The target was a DUF357 domain-containing protein: MNETDRIKKDVALFEDSIAELETLSLDGNEEKVVDNAKRYYEDTKYYLKKGDFFTAFGCINYAHGLVDGLKSTSNIIQTIKMDKR

The starting binder was a nanobody, numbered sequentially along its chain: QVQLVETGGGLVQPGGSLRLSCTASGFTFDNYFSNWVRQAPGKGLEWLSGILSINGATYYADSVKGRFTISRDNAKNTLYLQMNSLQPDDTAVYFCARLDFPSPGNPRIYWGQGTQVTVSS

The predicted pose of the binder on its target:
Amino acid sequence: MNETDRIKKDVALFEDSIAELETLSLDGNEEKVVDNAKRYYEDTKYYLKKGDFFTAFGCINYAHGLVDGLKSTSNIIQTIKMDKR
Amino acid sequence: QVQLVETGGGLVQPGGSLRLSCTASGFTFDNYFSNWVRQAPGKGLEWLSGILSINGATYYADSVKGRFTISRDNAKNTLYLQMNSLQPDDTAVYFCARLDFPSPGNPRIYWGQGTQVTVSS
């Protein structure tokens, strides 16, 4: 899998993750984390269009890291895992 | 003044192992993505592996998965790449690259000078 295909896959996975989170009730701090992650997701798309694949890859994985950290510290993880079965 | 310094390159026989180190200094942000990238003679840059500071997650290119292992020592501010089962086509200059995330919209990339790895009989 080349770098561009890998980044596009990670972008699609992030979009799925955000869509799942936005169906749940999040507190104010969790909403801020999600908003911050979305901004790095937008950075990913920006750098991908510029052909700066390394920066794009870093941005999307950082966005995933923010959301995954949120998931690992809340009951949201258990709900999402059960629903995706 | 920020700096990344790679060490540990050299000459090794096919099937051999090397461990590369990258020592970071002058950085003040805790949110970053640290990576190894290589450039073989006459070729472009090839991303190999990365480790994310926020959660410690590791990532590998298919070409090195199972042979290379990325790790960090936070106390020494040092990134490592353990390379096993080296073959001649692993011959390249290996770079440490760090992407800092001080704020959204403002990612910053820093590069080391590179260290030569040569795999030859």

All structures and effects on binding described here were computed rather than measured.

## Round 1

The binder received isoleucine in place of Leu52 and glycine in place of Ile54, both in CDR2. Leu52 had touched target Asn61 and Tyr62, and Ile54 target Tyr62, Gly65 and Leu66. Versus the starting baseline, the variant was predicted to bind worse. It had no reliable placement, perhaps because glycine removed a hydrophobic contact and loosened the loop. The starting design remained the baseline.

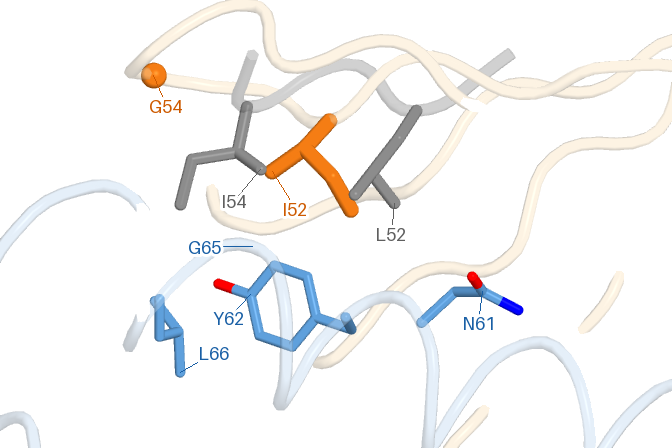
Isoleucine and glycine (orange) in place of binder Leu52 and Ile54 (gray), with target Asn61, Tyr62, Gly65 and Leu66 (blue). Dashes in these pictures mark polar contacts in a single prediction; the text counts only contacts that most of the models share.

## Round 2

CDR3 received isoleucine in place of both Leu99 and Pro107, threonine in place of Ser103 and aspartate in place of Asn106. Leu99 had contacted target Thr55 and Gly58, and Pro107 target Tyr47, Thr55 and Cys59. Ser103 had grazed target Tyr40, while Asn106 had no consistent partner. This form was predicted to grip the target more tightly and became the baseline.

Ile107 kept proline's contacts and added target Tyr40, which also formed backbone hydrogen bonds with binder Phe101 and Thr103. Ile99 lay against target Phe54, and Asp106 remained unengaged. Fuller hydrophobic packing at position 107 may have helped, although no mutation was tested alone.

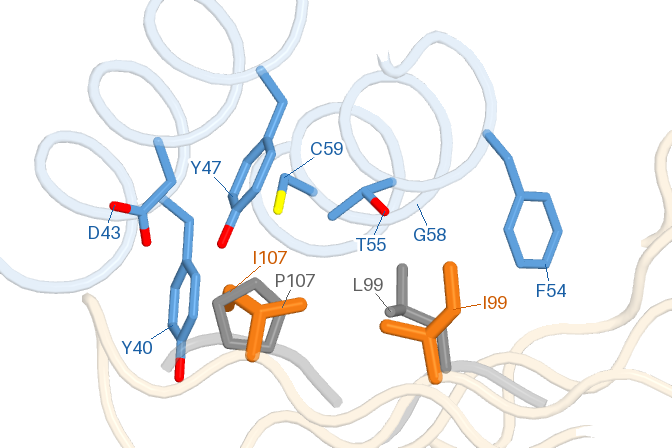
Isoleucine in place of binder Pro107 and Leu99, with target Tyr40, Tyr47, Phe54, Thr55 and Cys59.

## Round 3

The mutations were valine in place of Phe101 and lysine in place of Gly105, both in CDR3. Phe101 had contacted target Tyr40, Gly58, Cys59 and Tyr62, and Gly105's backbone had hydrogen-bonded to target Asp43. In the prediction, this form performed far worse than the baseline. No dependable complex emerged. Valine probably could not span the ring's contacts, and lysine may have strained the loop.

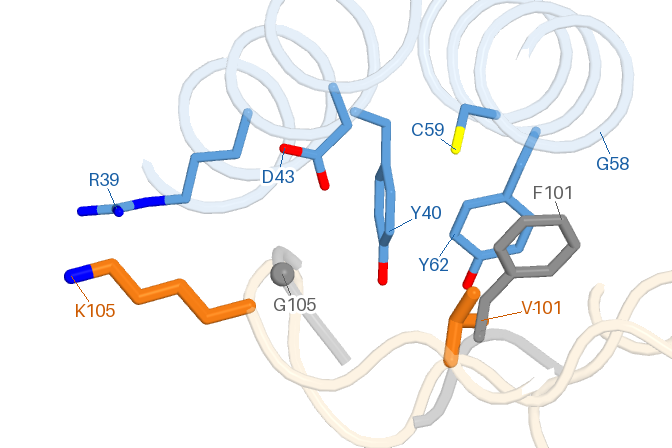
Valine and lysine in place of binder Phe101 and Gly105, with target Tyr40, Asp43 and Tyr62.

## Round 4

Threonine was introduced in place of both Phe33 and Ile107, aspartate in place of Asn35 and valine in place of Ile109. In CDR1, Phe33 had touched target Phe57 and Gly58, and Asn35 target Phe54. In CDR3, Ile107 had touched target Tyr40, Tyr47, Thr55 and Cys59, and Ile109 target Phe54 and Thr55. Predicted binding deteriorated sharply.

Thr33 only brushed target Gly58, and Thr107 retained only target Thr55. Asp35 and Val109 kept the earlier contacts, and binder Tyr59 gained target Arg85. Lost hydrophobic packing at the threonines was a plausible cause.

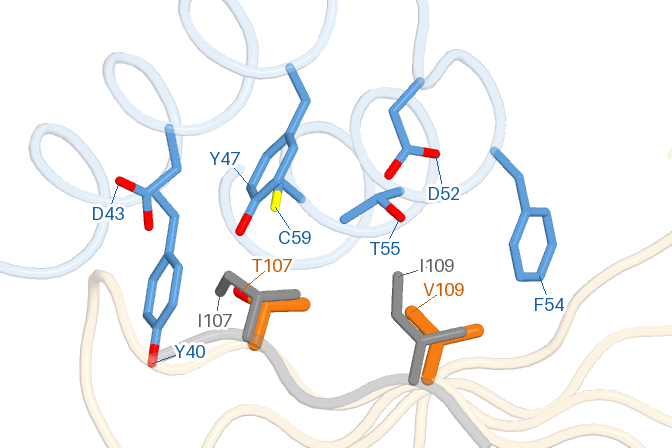
Threonine and valine in place of binder Ile107 and Ile109, with target Tyr40, Tyr47, Phe54 and Thr55.

## Round 5

The binder took proline in place of Phe33, arginine in place of Ile54, valine in place of Ile99 and isoleucine in place of Pro102. Their respective target contacts had included Phe57, Leu66, Phe54 and, faintly, Tyr40. Engagement was expected to be severely impaired. The binder's position was uncertain, so contacts offered no explanation, though proline may have distorted CDR1.

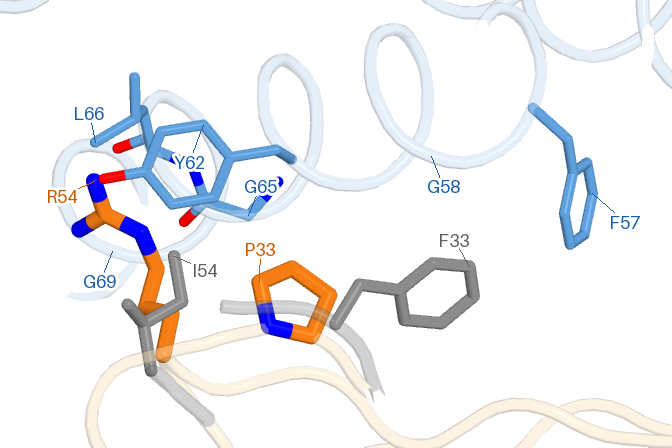
Arginine and proline in place of binder Ile54 and Phe33, overlaid on the baseline pose, with target Phe57, Gly58, Tyr62 and Leu66.

## Round 6

This variant carried isoleucine in place of Phe33, phenylalanine in place of Ile54, histidine in place of Tyr59 and glycine in place of Pro104. Phe33 and Ile54 had lain along the target helix from Phe57 to Leu66. Tyr59, in CDR2, had hydrogen-bonded to target Asn61, and Pro104 had touched target Arg39 and Tyr40. Following these mutations, the binder was predicted to bind much more weakly. It could not be placed reliably, and changes in all three loops obscured the cause.

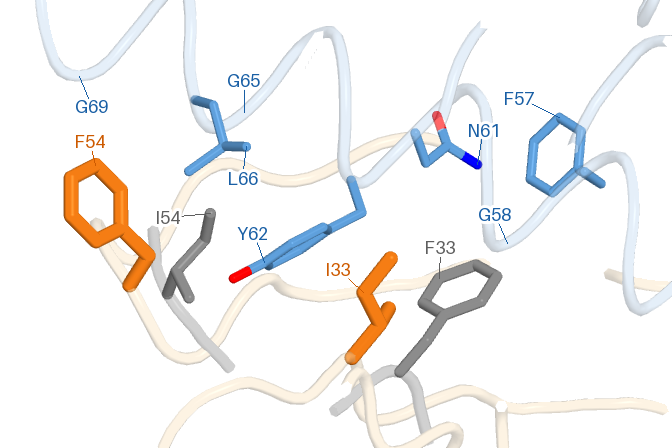
Phenylalanine and isoleucine in place of binder Ile54 and Phe33, with target Phe57, Gly58, Tyr62 and Leu66.

## Round 7

CDR3 received methionine in place of Ile99, which had touched target Phe54, and tyrosine in place of Ile107, which had touched target Tyr40, Tyr47, Thr55 and Cys59. Versus the baseline, the variant was computed to bind far worse.

Met99 met target Thr55 and Gly58, while Tyr107 kept isoleucine's partners and hydrogen-bonded to target Tyr47. Binder Gly105 and Asp106 gained backbone hydrogen bonds, but Phe101 lost its bond to target Tyr40 and its packing against Gly58 and Cys59. The new side chains may have displaced Phe101, at a cost the added bonds did not repay.

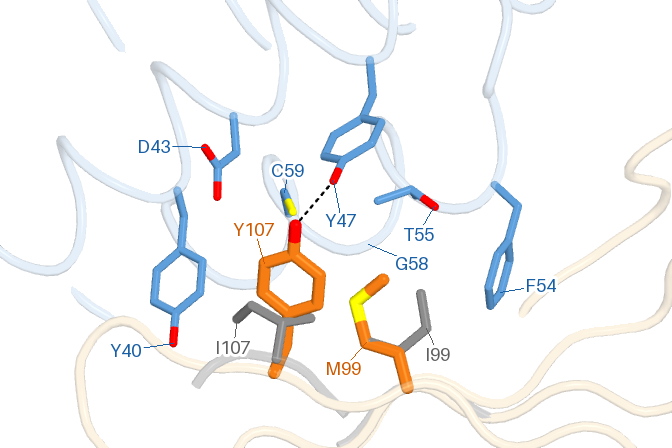
Tyrosine and methionine in place of binder Ile107 and Ile99, with the baseline overlaid on the new pose beside target Tyr40, Tyr47, Phe54 and Thr55.

## Round 8

The mutations were leucine in place of Ile54, phenylalanine in place of Tyr59 and valine in place of both Asn55 and Ile107. Their respective target contacts had included Leu66, Asn61, Gly65 (marginally) and Tyr47. This form performed far worse than the baseline in the prediction. Its contacts were unresolved, but phenylalanine lacks tyrosine's hydrogen-bonding hydroxyl, and valine may have underfilled position 107.

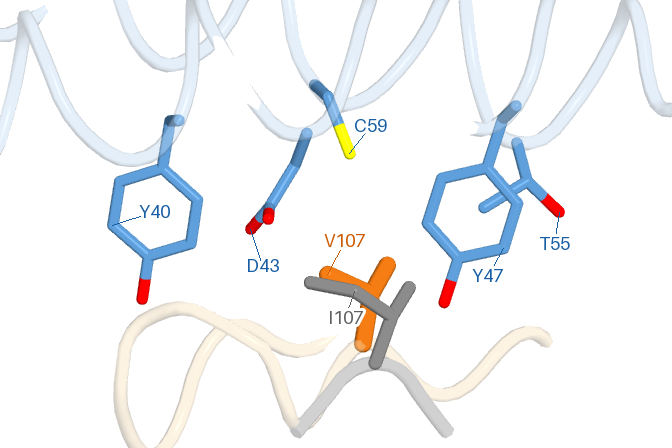
Valine in place of binder Ile107, with target Tyr40, Tyr47, Thr55 and Cys59.

## Round 9

The binder received serine in place of Asn55, which had skimmed target Gly65, and tryptophan in place of Pro104, which had rested against target Arg39 and Tyr40. Modelled binding deteriorated greatly. No clear arrangement emerged, possibly because exchanging rigid, compact proline for a bulky residue reshaped CDR3.

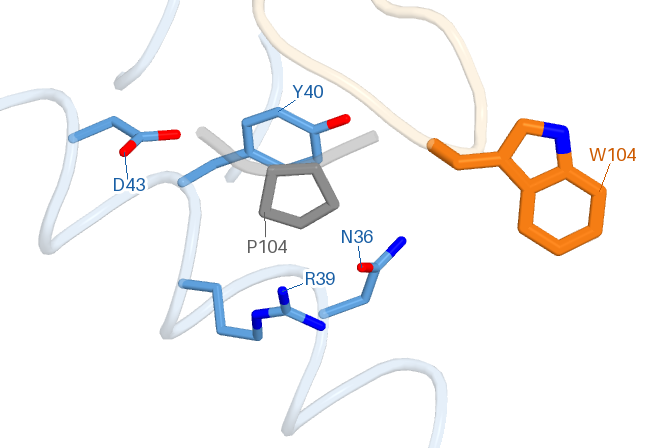
Tryptophan in place of binder Pro104, overlaid on the baseline pose, with target Asn36, Arg39, Tyr40 and Asp43.

## Round 10

Tyrosine was introduced in place of both Ile54, which had contacted target Tyr62, Gly65 and Leu66, and Ile99, which had contacted target Phe54. Engagement was predicted to be heavily impaired.

The binder shifted. Tyr54 met target Leu66 and Gly69, while Tyr99 touched target Phe54 and Gly58 and hydrogen-bonded to the Phe54 backbone. Despite some gains elsewhere, binder Asn35 and Trp47 lost target Phe54, and binder Phe33 lost target Phe57. The larger rings probably pushed the binder out of register.

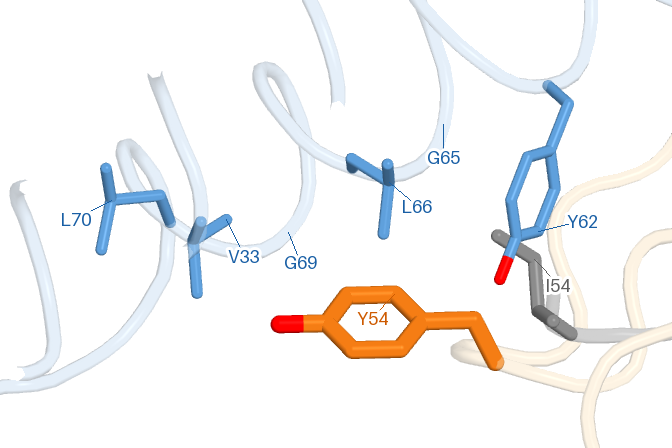
Tyrosine in place of binder Ile54, with target Tyr62, Gly65, Leu66 and Gly69.

## Round 11

The variant had methionine in place of Asn31, tryptophan in place of Phe33, tyrosine in place of Pro104 and leucine in place of Ile109. Asn31, in CDR1, had hydrogen-bonded to target Tyr62. The others' target partners had included Phe57, Arg39 and Phe54, respectively. After these mutations, the binder was expected to bind far more weakly. Its placement was uncertain, with crowding and a lost hydrogen bond both possible causes.

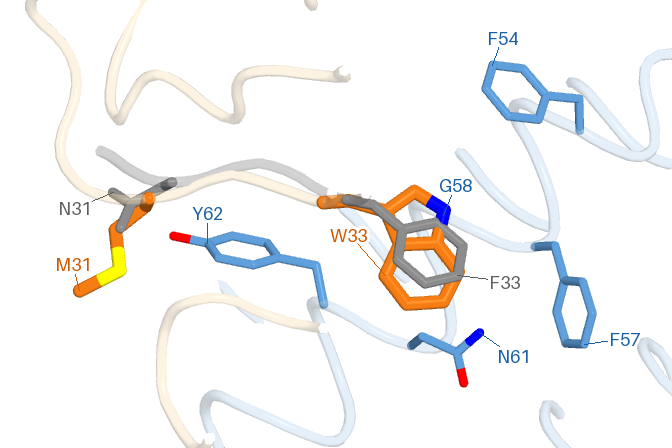
Tryptophan and methionine in place of binder Phe33 and Asn31, with target Phe57, Gly58 and Tyr62.

## Round 12

The binder took glycine in place of Asn31, a hydrogen-bond partner of target Tyr62, and tyrosine in place of Ile107, a neighbour of target Tyr40, Tyr47, Thr55 and Cys59. This form was predicted to grip much less tightly. Gly31 scarcely reached Tyr62, while Tyr107 lost Thr55 and hydrogen-bonded to target Asp43. As in round 7, a new polar contact at position 107 apparently could not offset the accompanying losses.

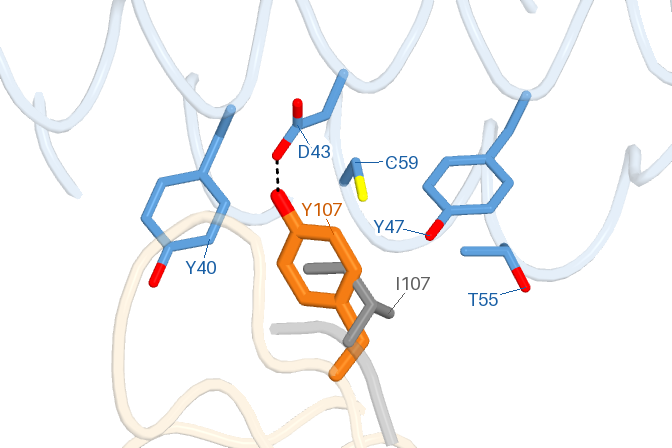
Tyrosine in place of binder Ile107, with target Tyr40, Asp43, Tyr47 and Thr55.

## Round 13

The mutations were isoleucine in place of Leu52, which had touched target Asn61 and Tyr62, and histidine in place of Ile107, whose target contacts included Tyr40 and Tyr47. Predicted performance was far worse than the baseline's. No trustworthy complex resulted. Polar histidine may have suited the tyrosine-lined site poorly, although Ile52 had also accompanied the decline in round 1.

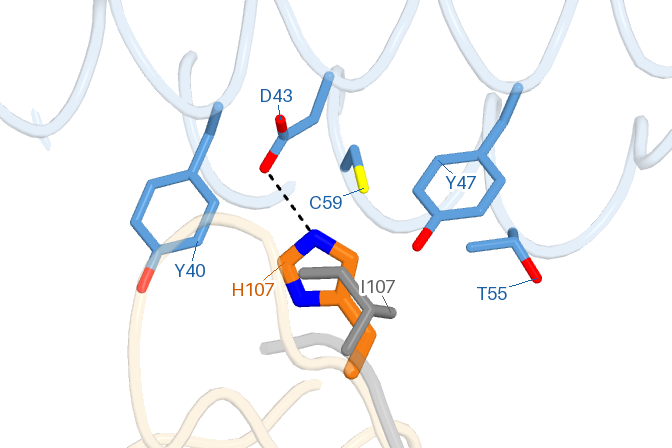
Histidine in place of binder Ile107, with target Tyr40, Tyr47, Thr55 and Cys59.

## Round 14

This variant carried asparagine in place of Phe33, which had covered target Phe57 and Gly58, and valine in place of Ile107, which had met target Tyr40, Tyr47, Thr55 and Cys59. Computed binding deteriorated steeply. Contacts could not be assigned, but both mutations removed nonpolar surface that probably supported packing.

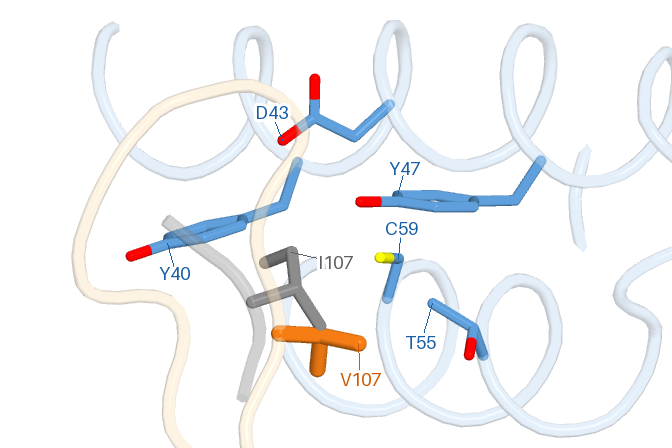
Valine in place of binder Ile107, with target Tyr40, Tyr47, Thr55 and Cys59.

## Round 15

The binder received threonine in place of Ile54, which had touched target Tyr62, Gly65 and Leu66, and leucine in place of Ile99, which had touched target Phe54. Engagement was expected to be impaired. Thr54 kept only Tyr62, whereas Leu99 contacted target Phe54 and Gly58, and binder Phe33 gained target Asn61. The lost contacts pointed to the smaller, more polar threonine as the likelier cause.

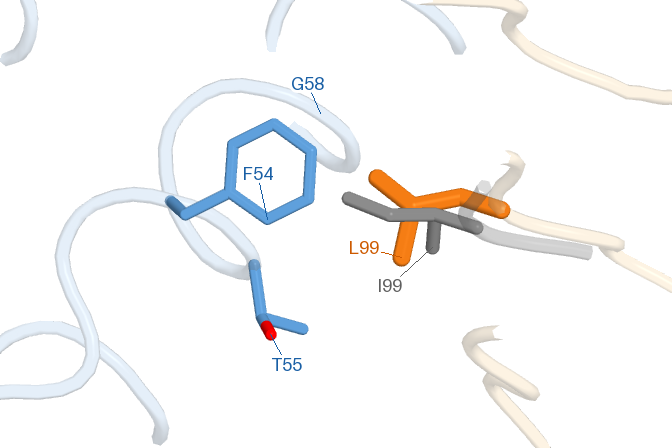
Leucine in place of binder Ile99, with target Phe54, Thr55 and Gly58.

## Round 16

Two starting residues returned to CDR3: leucine in place of Ile99, which had touched target Phe54, and serine in place of Thr103, whose backbone had hydrogen-bonded to target Tyr40. Following these mutations, the binder was predicted to bind more strongly and became the baseline.

Leu99 contacted both Phe54 and Thr55 of the target, and Ser103 preserved the backbone bond. Leucine, which branches farther from the backbone, may have fitted better, although its effect was not separated from serine's.

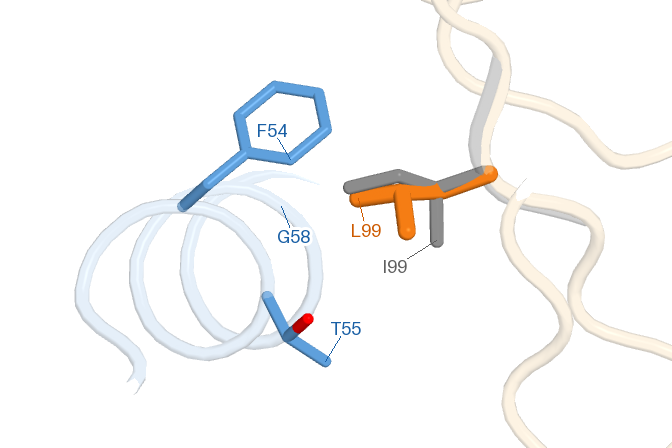
Leucine in place of binder Ile99, with target Phe54, Thr55 and Gly58.

## Round 17

The mutations were phenylalanine in place of Tyr59, proline in place of Phe101, threonine in place of Ser103 and alanine in place of Ile107. Tyr59 had touched target Phe57 and Asn61. The other three had all engaged target Tyr40, with Phe101 and Ile107 also packing around target Cys59. Versus the baseline, the variant was predicted to bind far worse. It lacked a credible placement, plausibly because two large hydrophobic side chains were lost and proline constrained the backbone.

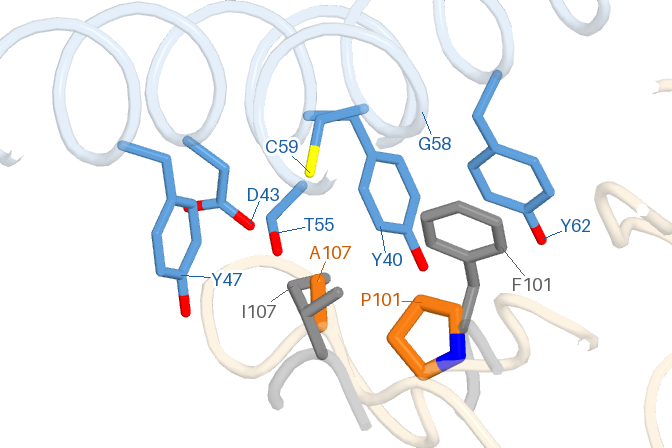
Proline and alanine in place of binder Phe101 and Ile107, with target Tyr40, Tyr47, Cys59 and Tyr62.

## Final design and target preferences

The best design came from round 16: QVQLVETGGGLVQPGGSLRLSCTASGFTFDNYFSNWVRQAPGKGLEWLSGILSINGATYYADSVKGRFTISRDNAKNTLYLQMNSLQPDDTAVYFCARLDFPSPGDIRIYWGQGTQVTVSS

It was predicted to bind far better than the start, with moderate confidence in the interface. Only aspartate in place of Asn106 and isoleucine in place of Pro107 remained. Ile107 was the likelier contributor because it contacted the target, but the two were never tested separately against the start.

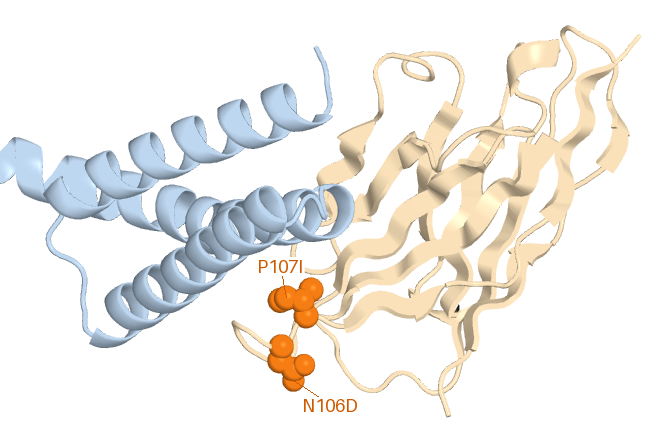
The final complex, with the target pale blue, the binder pale orange and side chains differing from the start as orange spheres.

The predictions favored closely fitted hydrophobic side chains against the target's helices. In CDR3, this meant isoleucine at 107 against target Tyr40, Tyr47, Thr55 and Cys59, phenylalanine at 101 spanning target Tyr40 and Tyr62, and leucine at 99 beside target Phe54. Aromatic binder Phe33, Tyr59 and framework Trp47 covered target Phe57, while aliphatic Leu52 and Ile54 met target Tyr62. Binder Asn31 supplied a hydrogen bond, as did the backbone at 60, 101, 103 and 105, with Pro104 and Gly105 probably shaping the loop.

The predictions disfavored variants with smaller, polar or aromatic residues at binder positions 54 and 107, and those replacing Phe33, Phe101 or Pro104, although these mutations always came in combinations. Preserving the existing packing was favored over adding hydrogen bonds through bulkier side chains.